Shaping a minibinder against a haloacid dehalogenase-like hydrolase

Our starting design is a helical minibinder of 71 residues that lays its second helix against a haloacid dehalogenase-like hydrolase from Agrococcus. Every structure and binding effect described here is computed, not measured.

Target sequence: MTDTVTDVVLDLDGVLSTRDTFATLLVAAARRSPFVGVRSAPVLVRWVRAGHDVPRHAAASREVARSLLRGVTEPMYDALAHDVGTRLGRVAARASMVEVAAEGRRAGAHIVVATGSEHRLAAAFLAAAGVEHDLLLASTLRFTETGPVFDRHIRGEGKLAALREAGIDVERRRFWTDSFDDFPTARAAASVVLVAPSRYSAASYLASGLTVERLV

Starting design: DEARRAFLRASLRMWERVAKYPSSFVRDVVPQTLGDLFQRRGMREEAEEFARQVRRKSDHGADLVLEANDE

In silico complex, binder last:
């Protein structure tokens, strides 16, 4: 076979980053005041109780983000995203995945990063981790009078849709993911590599019958 | 005291419910938030006990608790 290079789609959180980047940003935002955590408690309880249904859980996660970011202005968000993203890129980058991206780049593979994390935050992480890529598809925020809310949230079916809207032929790509949340993209991809999956995600991929590999 | 023990028990129950979720977002928010709350309440011993029990199933989760509690 004359084609030895496979284009890729890389998830960010749990794959390129050992830490969830947006979760880290939300906690940093909540530390601005003890009242942020207190007023968000009911939403957090509903979120914990939302279960494994991806659309229901995604909606609950958006409400958590809205509550924890209440009152955050765009300049404040930009500073948080830069600071958190840069720090995590330095200390939480998964070296083996950074090398996968670097090897792909050297071989001429097209590198797409597709993440549920927010774009500014994800970009700061990737820059600090030294991960060169051709395209970043990330969630976006709209900054309202009361704070940021998700404009687009790249999760589940939404991740696959975003990839296709961007002209990415997912059926010809290798997909690197840690989560069953990404099953719609995984099912469509040419091949799938699981990176440090949770017990739930590993068991769910096994039950699905989809052939997957594991990153060592 | 009794309030500290009750908070620790509730924290463990919350983490056990979320540890199974597919999203790293859920798995990271809970231990980081709880670590911060332990720190703000001066409950370092409880944070350490929480981290010890979490570590039985997740080194990552335990590290997040201790990192948040340290500052």
């Amino acid at each position: 076979m004359t084609d030895t290079v496979t284009d890729v789609v890389l998830d960010l959180d749990g794959v390129l980053s050992t830490r969830d980047t947006f979760a880290t940003l939300l906690v940093a935002a909540a530390r601005r005041s003890p009242f942020v955590g207190v007023r968000s408690a009911p939403v957090l309880v509903r979120w914990v109780r939302a279960g494994h249904d991806v659309p229901r859980h995604a909606a609950a996660s958006r409400e958590v983000a809205r509550s924890l970011l209440r009152g955050v202005t765009e300049p404040m968000y930009d500073a948080l995203a830069h600071d958190v993203g840069t720090r995590l890129g330095r200390v939480a980058a998964r070296a083996s995945m950074v090398e996968v991206a670097a090897e792909g780049r050297r071989a001429g593979a097209h590198i797409v990063v597709a993440t549920g994390s927010e774009h500014r935050l994800a970009a700061a992480f990737l820059a600090a981790a030294g991960v060169e890529h051709d395209l970043l598809l990330a969630s976006t925020l709209r900054f309202t009078e009361t704070g940021p809310v998700f404009d687009r949230h790249i999760r589940g079916e939404g991740k696959l849709a975003a990839l296709r809207e961007a002209g990415i032929d997912v059926e010809r790509r290798r997909f690197w993911t840690d989560s069953f949340d990404d099953f719609p993209t995984a099912r469509a991809a040419a091949s799938v590599v699981l990176v440090a999956p949770s017990r739930y995600s590993a068991a769910s991929y096994l039950a699905s019958g989809l052939t997957v590999e594991r990153l060592v | 005291d009794e309030a500290r023990r009750a908070f620790l028990r509730a924290s463990l129950r919350m983490w056990e419910r979320v540890a199974k979720y597919p999203s790293s977002f859920v798995r990271d928010v809970v231990p980081q938030t709880l670590g911060d709350l332990f720190q703000r309440r001066g409950m370092r011993e409880e944070a350490e006990e929480f981290a010890r029990q979490v570590r039985r199933k997740s080194d990552h989760g335990a590290d997040l608790v201790l990192e948040a509690n340290d500052e």

On that helix, Phe25 nestles among target residues including Phe22, Ala23, Leu26 and Trp47, while Ser24 and Asp28 hydrogen-bond to target Asp20. The binder's first helix rests on target Val48, and its fourth on target Arg19.

Round 1. Is changing the binder's glutamine 32 to glutamate tolerated without loss of predicted affinity?

Result: No, predicted affinity is lost. Gln32 hydrogen-bonds to target Arg19 and lies against target Val27. An acid might seem a natural partner for arginine, but the variant cannot be placed reliably, so the cause stays open.

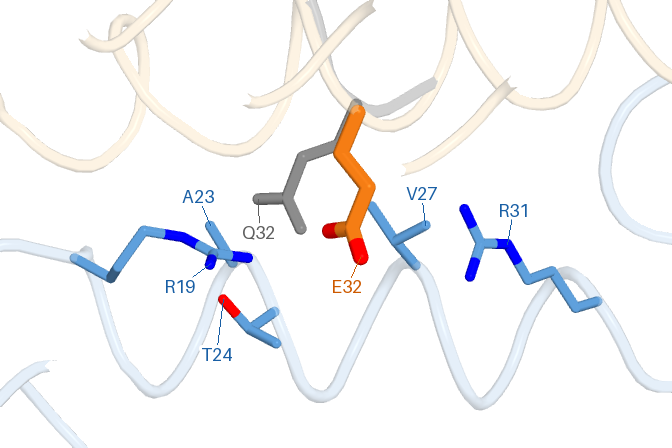
Glutamine 32 to glutamate, overlaid on the earlier pose near target Arg19 and Val27, with the old side chain gray, the new one orange and target residues blue. Throughout, dashed lines are the polar contacts of just the one model drawn; the text follows the consensus of the predictions, so the two can differ.

Round 2. Would serine 23 to histidine, with valine 29 to arginine, be a step backward?

Result: Yes, modelled binding worsens. Ser23 only grazes the target, whereas Val29 sits against its Ala23 and Trp47. Burying a charge there is probably costly, though the new pose is uncertain and the replacements cannot be judged separately.

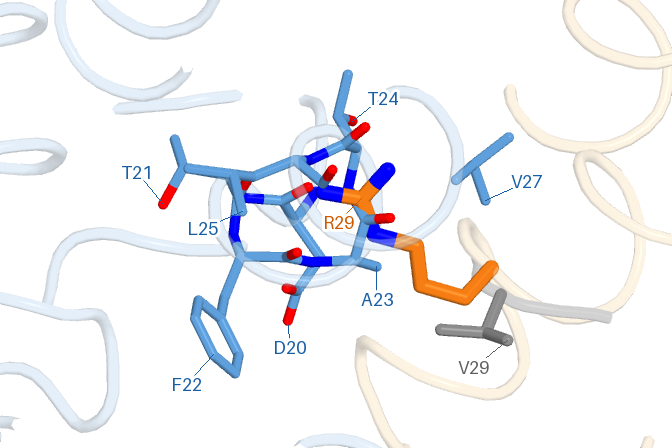
Valine 29 to arginine, overlaid on the earlier pose near target Ala23 and Val27.

Round 3. Is it true that glutamine 32 to asparagine would leave predicted binding unaffected?

Result: No, predicted binding drops. The shorter amide may fail to reach target Arg19, but there is no dependable pose to confirm this.

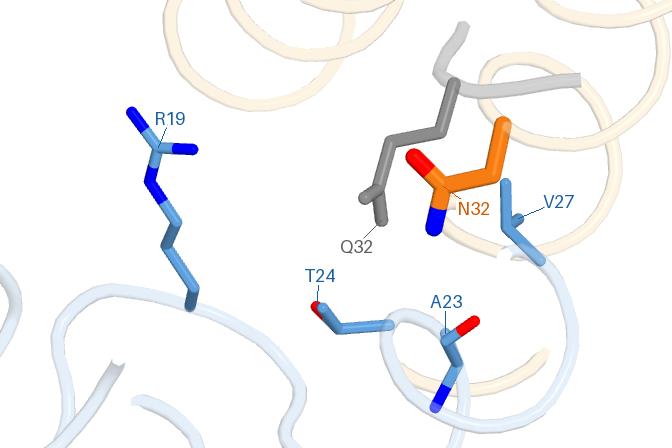
Glutamine 32 to asparagine, beside target Arg19, Thr24 and Val27.

Round 4. True or false: proline 22 to lysine, with arginine 40 to leucine, changes computed binding very little.

Result: False; computed binding deteriorates, and the starting design remains the running best. Pro22 touches target Tyr200 and hydrogen-bonds through its backbone to target Ser179, while Arg40 makes only glancing contact. Losing proline's rigidity may matter, but this double variant settles into no trustworthy pose.

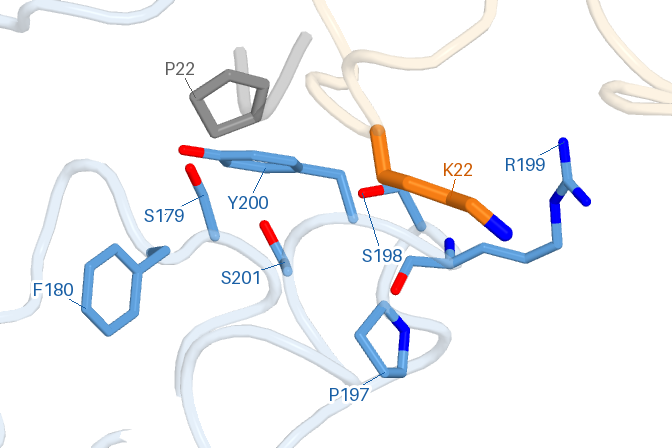
Proline 22 to lysine, overlaid on the earlier pose near target Ser179 and Tyr200.

Round 5. How would you classify valine 26 to aspartate plus aspartate 36 to phenylalanine: predicted to enhance affinity, reduce it, or be neutral?

Result: Strongly affinity-enhancing in the prediction, and this becomes the running best. Asp26 keeps valine's contacts with target Trp47 and His57 and adds a hydrogen bond to His57. Phe36 gives up a salt bridge to target Arg31 and lies across target Ala30, Arg31 and Val36. Either replacement could supply the gain, which comes despite binder Arg27 losing its salt bridge to target Asp178.

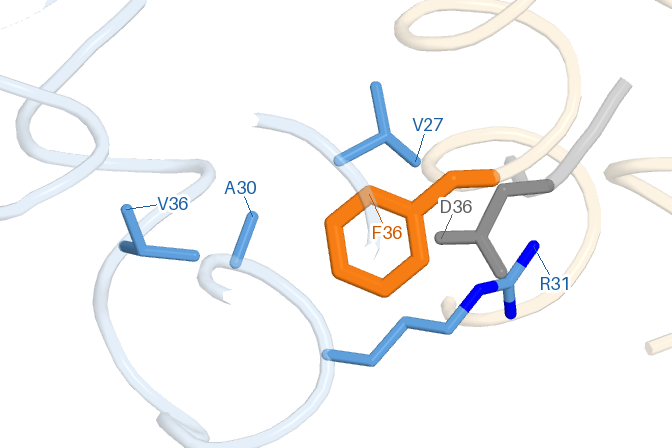
Aspartate 36 to phenylalanine, beside target Ala30, Arg31 and Val36.

Round 6. Any predicted binding penalty from threonine 33 to tyrosine?

Result: None; it is a predicted bonus, and we carry it forward. Threonine hardly reaches the target. Tyrosine meets target Leu44 and Leu68 and hydrogen-bonds to the target backbone at Gly37 and Ala41. Its ring apparently fills a vacant hydrophobic space while its hydroxyl finds polar partners.

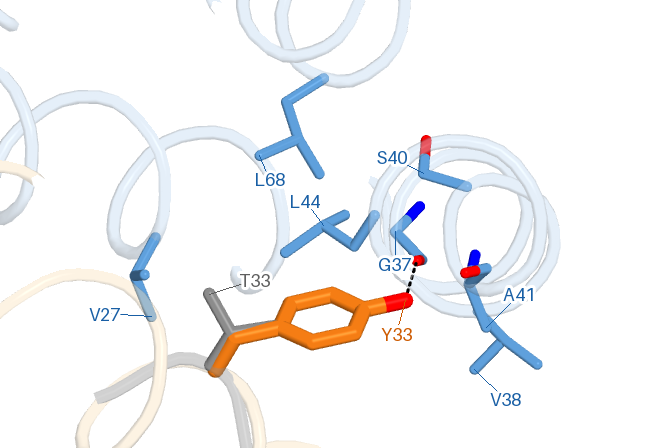
Threonine 33 to tyrosine, among target Gly37, Ala41, Leu44 and Leu68.

Round 7. Is alanine 68 to tyrosine tolerated without loss of modelled affinity?

Result: No, modelled affinity falls. The backbone of Ala68 hydrogen-bonds to target Arg31; tyrosine instead leans on target Val27 and Arg31. The added surface seemingly fails to repay the lost bond.

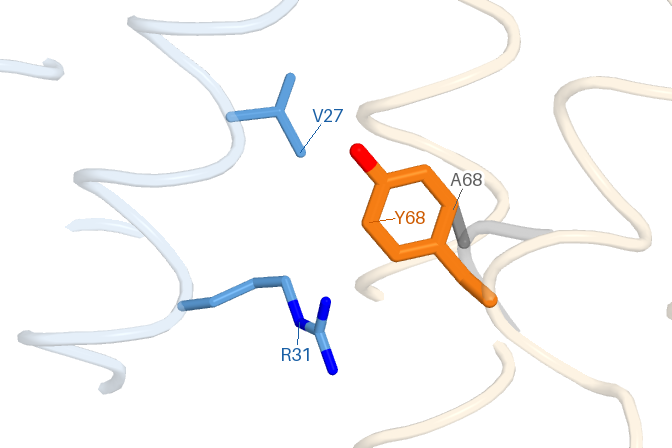
Alanine 68 to tyrosine, beside target Val27 and Arg31.

Round 8. Would methionine 14 to leucine set this binder back?

Result: No, predicted binding more or less stands still, and methionine stays. Both side chains touch target Val48, and leucine exchanges target Leu44 for Val45, plausibly an even hydrophobic trade.

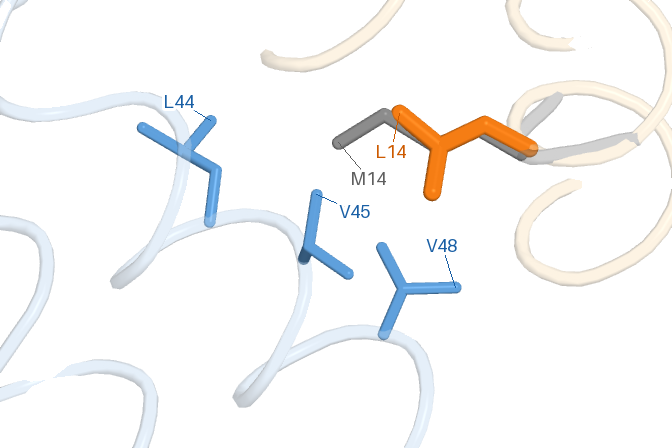
Methionine 14 to leucine, beside target Leu44, Val45 and Val48.

Round 9. Is it true that tyrosine 21 to serine, with valine 29 to leucine, would leave computed binding unaffected?

Result: No, computed binding rises, and both join the running best. Ser21 surrenders tyrosine's hydrogen bond to the backbone of target Val48 and nearly all its packing. Leu29 retains target Ala23 and Trp47 and extends to Leu26 and Leu44. Filling that hydrophobic patch is a plausible explanation, but neither replacement is tested alone.

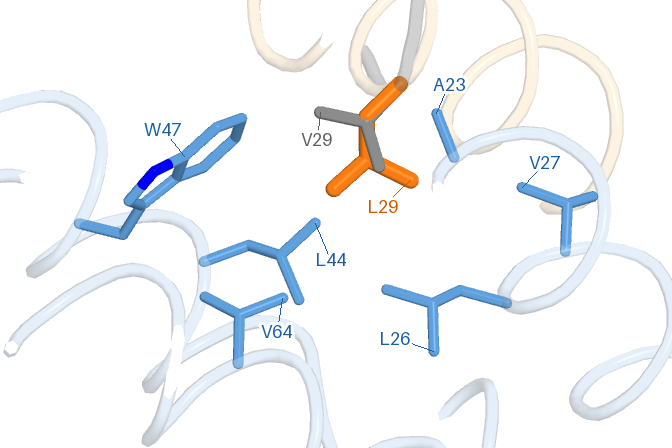
Valine 29 to leucine, among target Ala23, Leu26, Leu44 and Trp47.

Round 10. True or false: compared with the running best, glutamine 32 to isoleucine plus tyrosine 33 to valine changes predicted binding very little.

Result: False; predicted binding deteriorates sharply. Ile32 finds hydrophobic contacts but cannot keep glutamine's hydrogen bonds to target Arg19 and Thr24. Val33 still touches target Leu44 but lacks tyrosine's bonds to the target backbone. The binder shifts and its Ser24 lets go of target Asp20, suggesting that the lost polar groups help hold the helix in place.

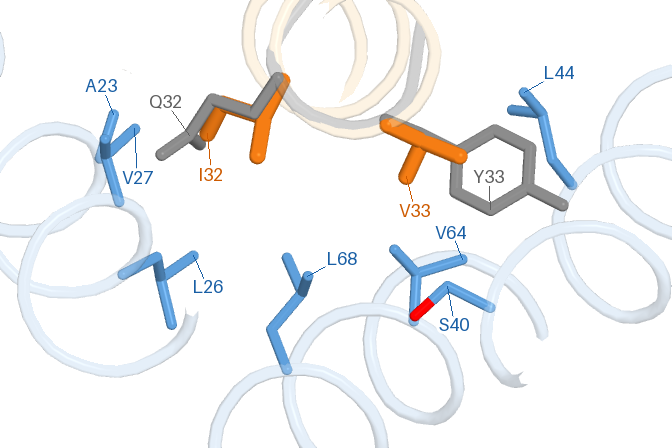
Glutamine 32 to isoleucine and tyrosine 33 to valine near target Val27, Leu44 and Leu68, with the old binder overlaid on the new pose.

Round 11. Is serine 24 to tyrosine, with phenylalanine 36 to valine, expected to be affinity-enhancing, affinity-reducing or neutral?

Result: Affinity-reducing, as modelled. Tyr24 trades serine's hydrogen bond to target Asp20 for one to the backbone of target Thr18. Phe36 by now covers target Ala30, Arg31, Pro34, Gly37 and Val38, of which valine keeps only Arg31. Binder Leu29 also loses some packing, so several losses may contribute.

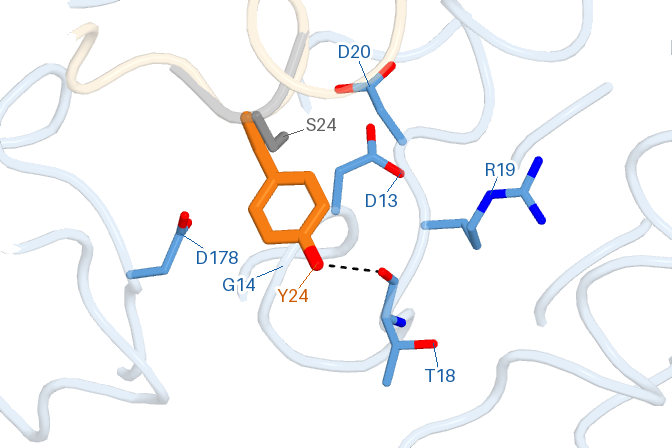
Serine 24 to tyrosine, beside target Gly14, Thr18, Arg19 and Asp20.

Round 12. Any computed binding penalty from arginine 17 to isoleucine with glutamate 71 to aspartate?

Result: None is predicted, and no bonus either, so neither is kept. Ile17 still touches target Val48 and removes a positive charge near target Arg49, but binder Met14 loses its packing, perhaps cancelling that relief. Asp71 preserves the salt bridge to target Arg31.

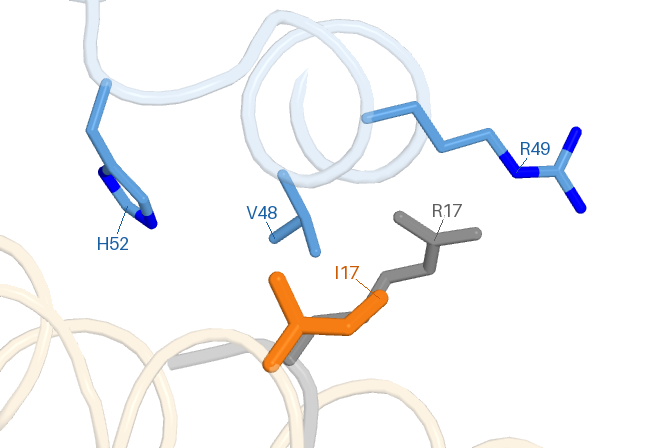
Arginine 17 to isoleucine, beside target Val48 and Arg49.

Round 13. Are glutamine 39 to arginine and glutamine 53 to glutamate tolerated without loss of predicted affinity?

Result: Yes, predicted affinity is about unchanged, and the running best stands. Gln39 only brushes target Arg31; arginine puts a like charge beside it, with no evident net cost. Position 53 has no lasting target contact in either form.

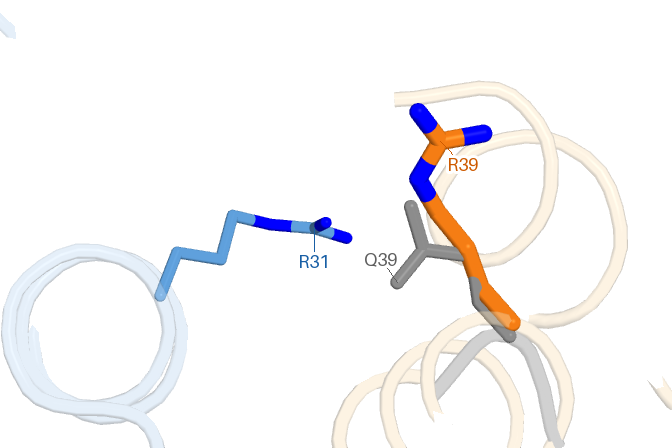
Glutamine 39 to arginine, beside target Arg31.

Round 14. Would valine 30 to leucine be a step backward?

Result: No, modelled binding stays about level, and valine is retained. Both rest on target Trp47, so the extra carbon appears to gain little.

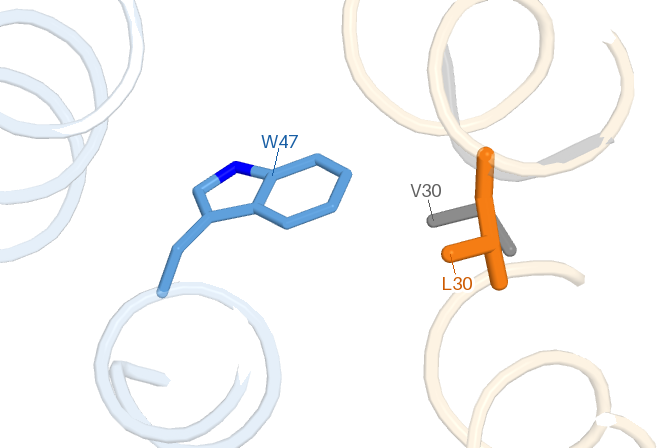
Valine 30 to leucine, beside target Trp47.

Round 15. Is it true that aspartate 26 to leucine, with aspartate 28 to leucine, would leave predicted binding unaffected?

Result: No, predicted binding drops steeply. Leu26 keeps target Trp47 but loses His57. Leu28 touches target Asp20 without aspartate's hydrogen bond to its backbone, and binder Ser24 loses its bond to Asp20 too. This region seems to need polar partners, though we cannot divide the blame.

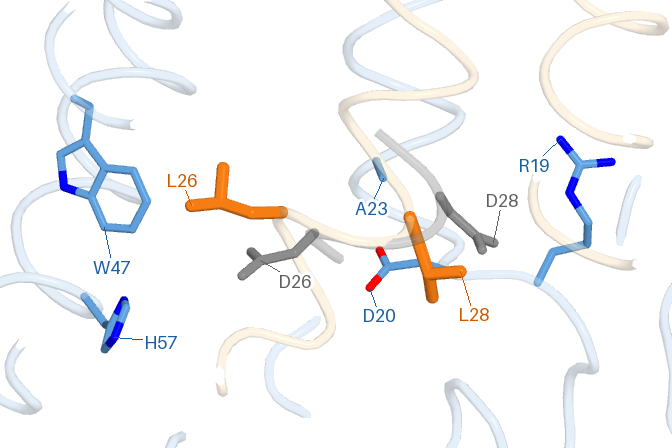
Aspartates 26 and 28 to leucine, near target Asp20, Trp47 and His57.

The best design overall emerges in round 9, carrying Ser21, Asp26, Leu29, Tyr33 and Phe36. It is predicted to bind far better than the start, with a confidently modelled interface.

Final design: DEARRAFLRASLRMWERVAKSPSSFDRDLVPQYLGFLFQRRGMREEAEEFARQVRRKSDHGADLVLEANDE

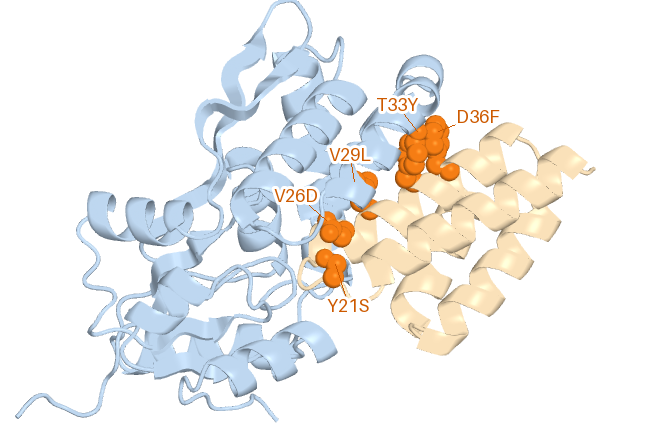
The final complex, with the target pale blue, the binder pale orange and side chains that differ from the start as orange spheres.

So what does this target want? The predictions favor an interface carried by the binder's second helix: Phe25 and Leu29 on the hydrophobic patch around target Leu26 and Trp47, a tyrosine at 33 that both packs and bonds to backbone, and a broad aromatic at 36. They also favor polar anchors, with Ser24 and Asp28 facing target Asp20, Asp26 facing target His57, and Gln32 facing target Arg19 and Thr24. Among the gains, only Tyr33 is isolated; the others come in pairs.

Binder positions 14, 17, 30, 39, 53 and 71 accept the replacements tried without benefit. The predictions argue against glutamate or asparagine at 32 and tyrosine at 68. On paired evidence, they also discourage arginine at 29, giving up Pro22, bulk at 24, shrinking 33 or 36, and turning the polar anchors into hydrophobic side chains.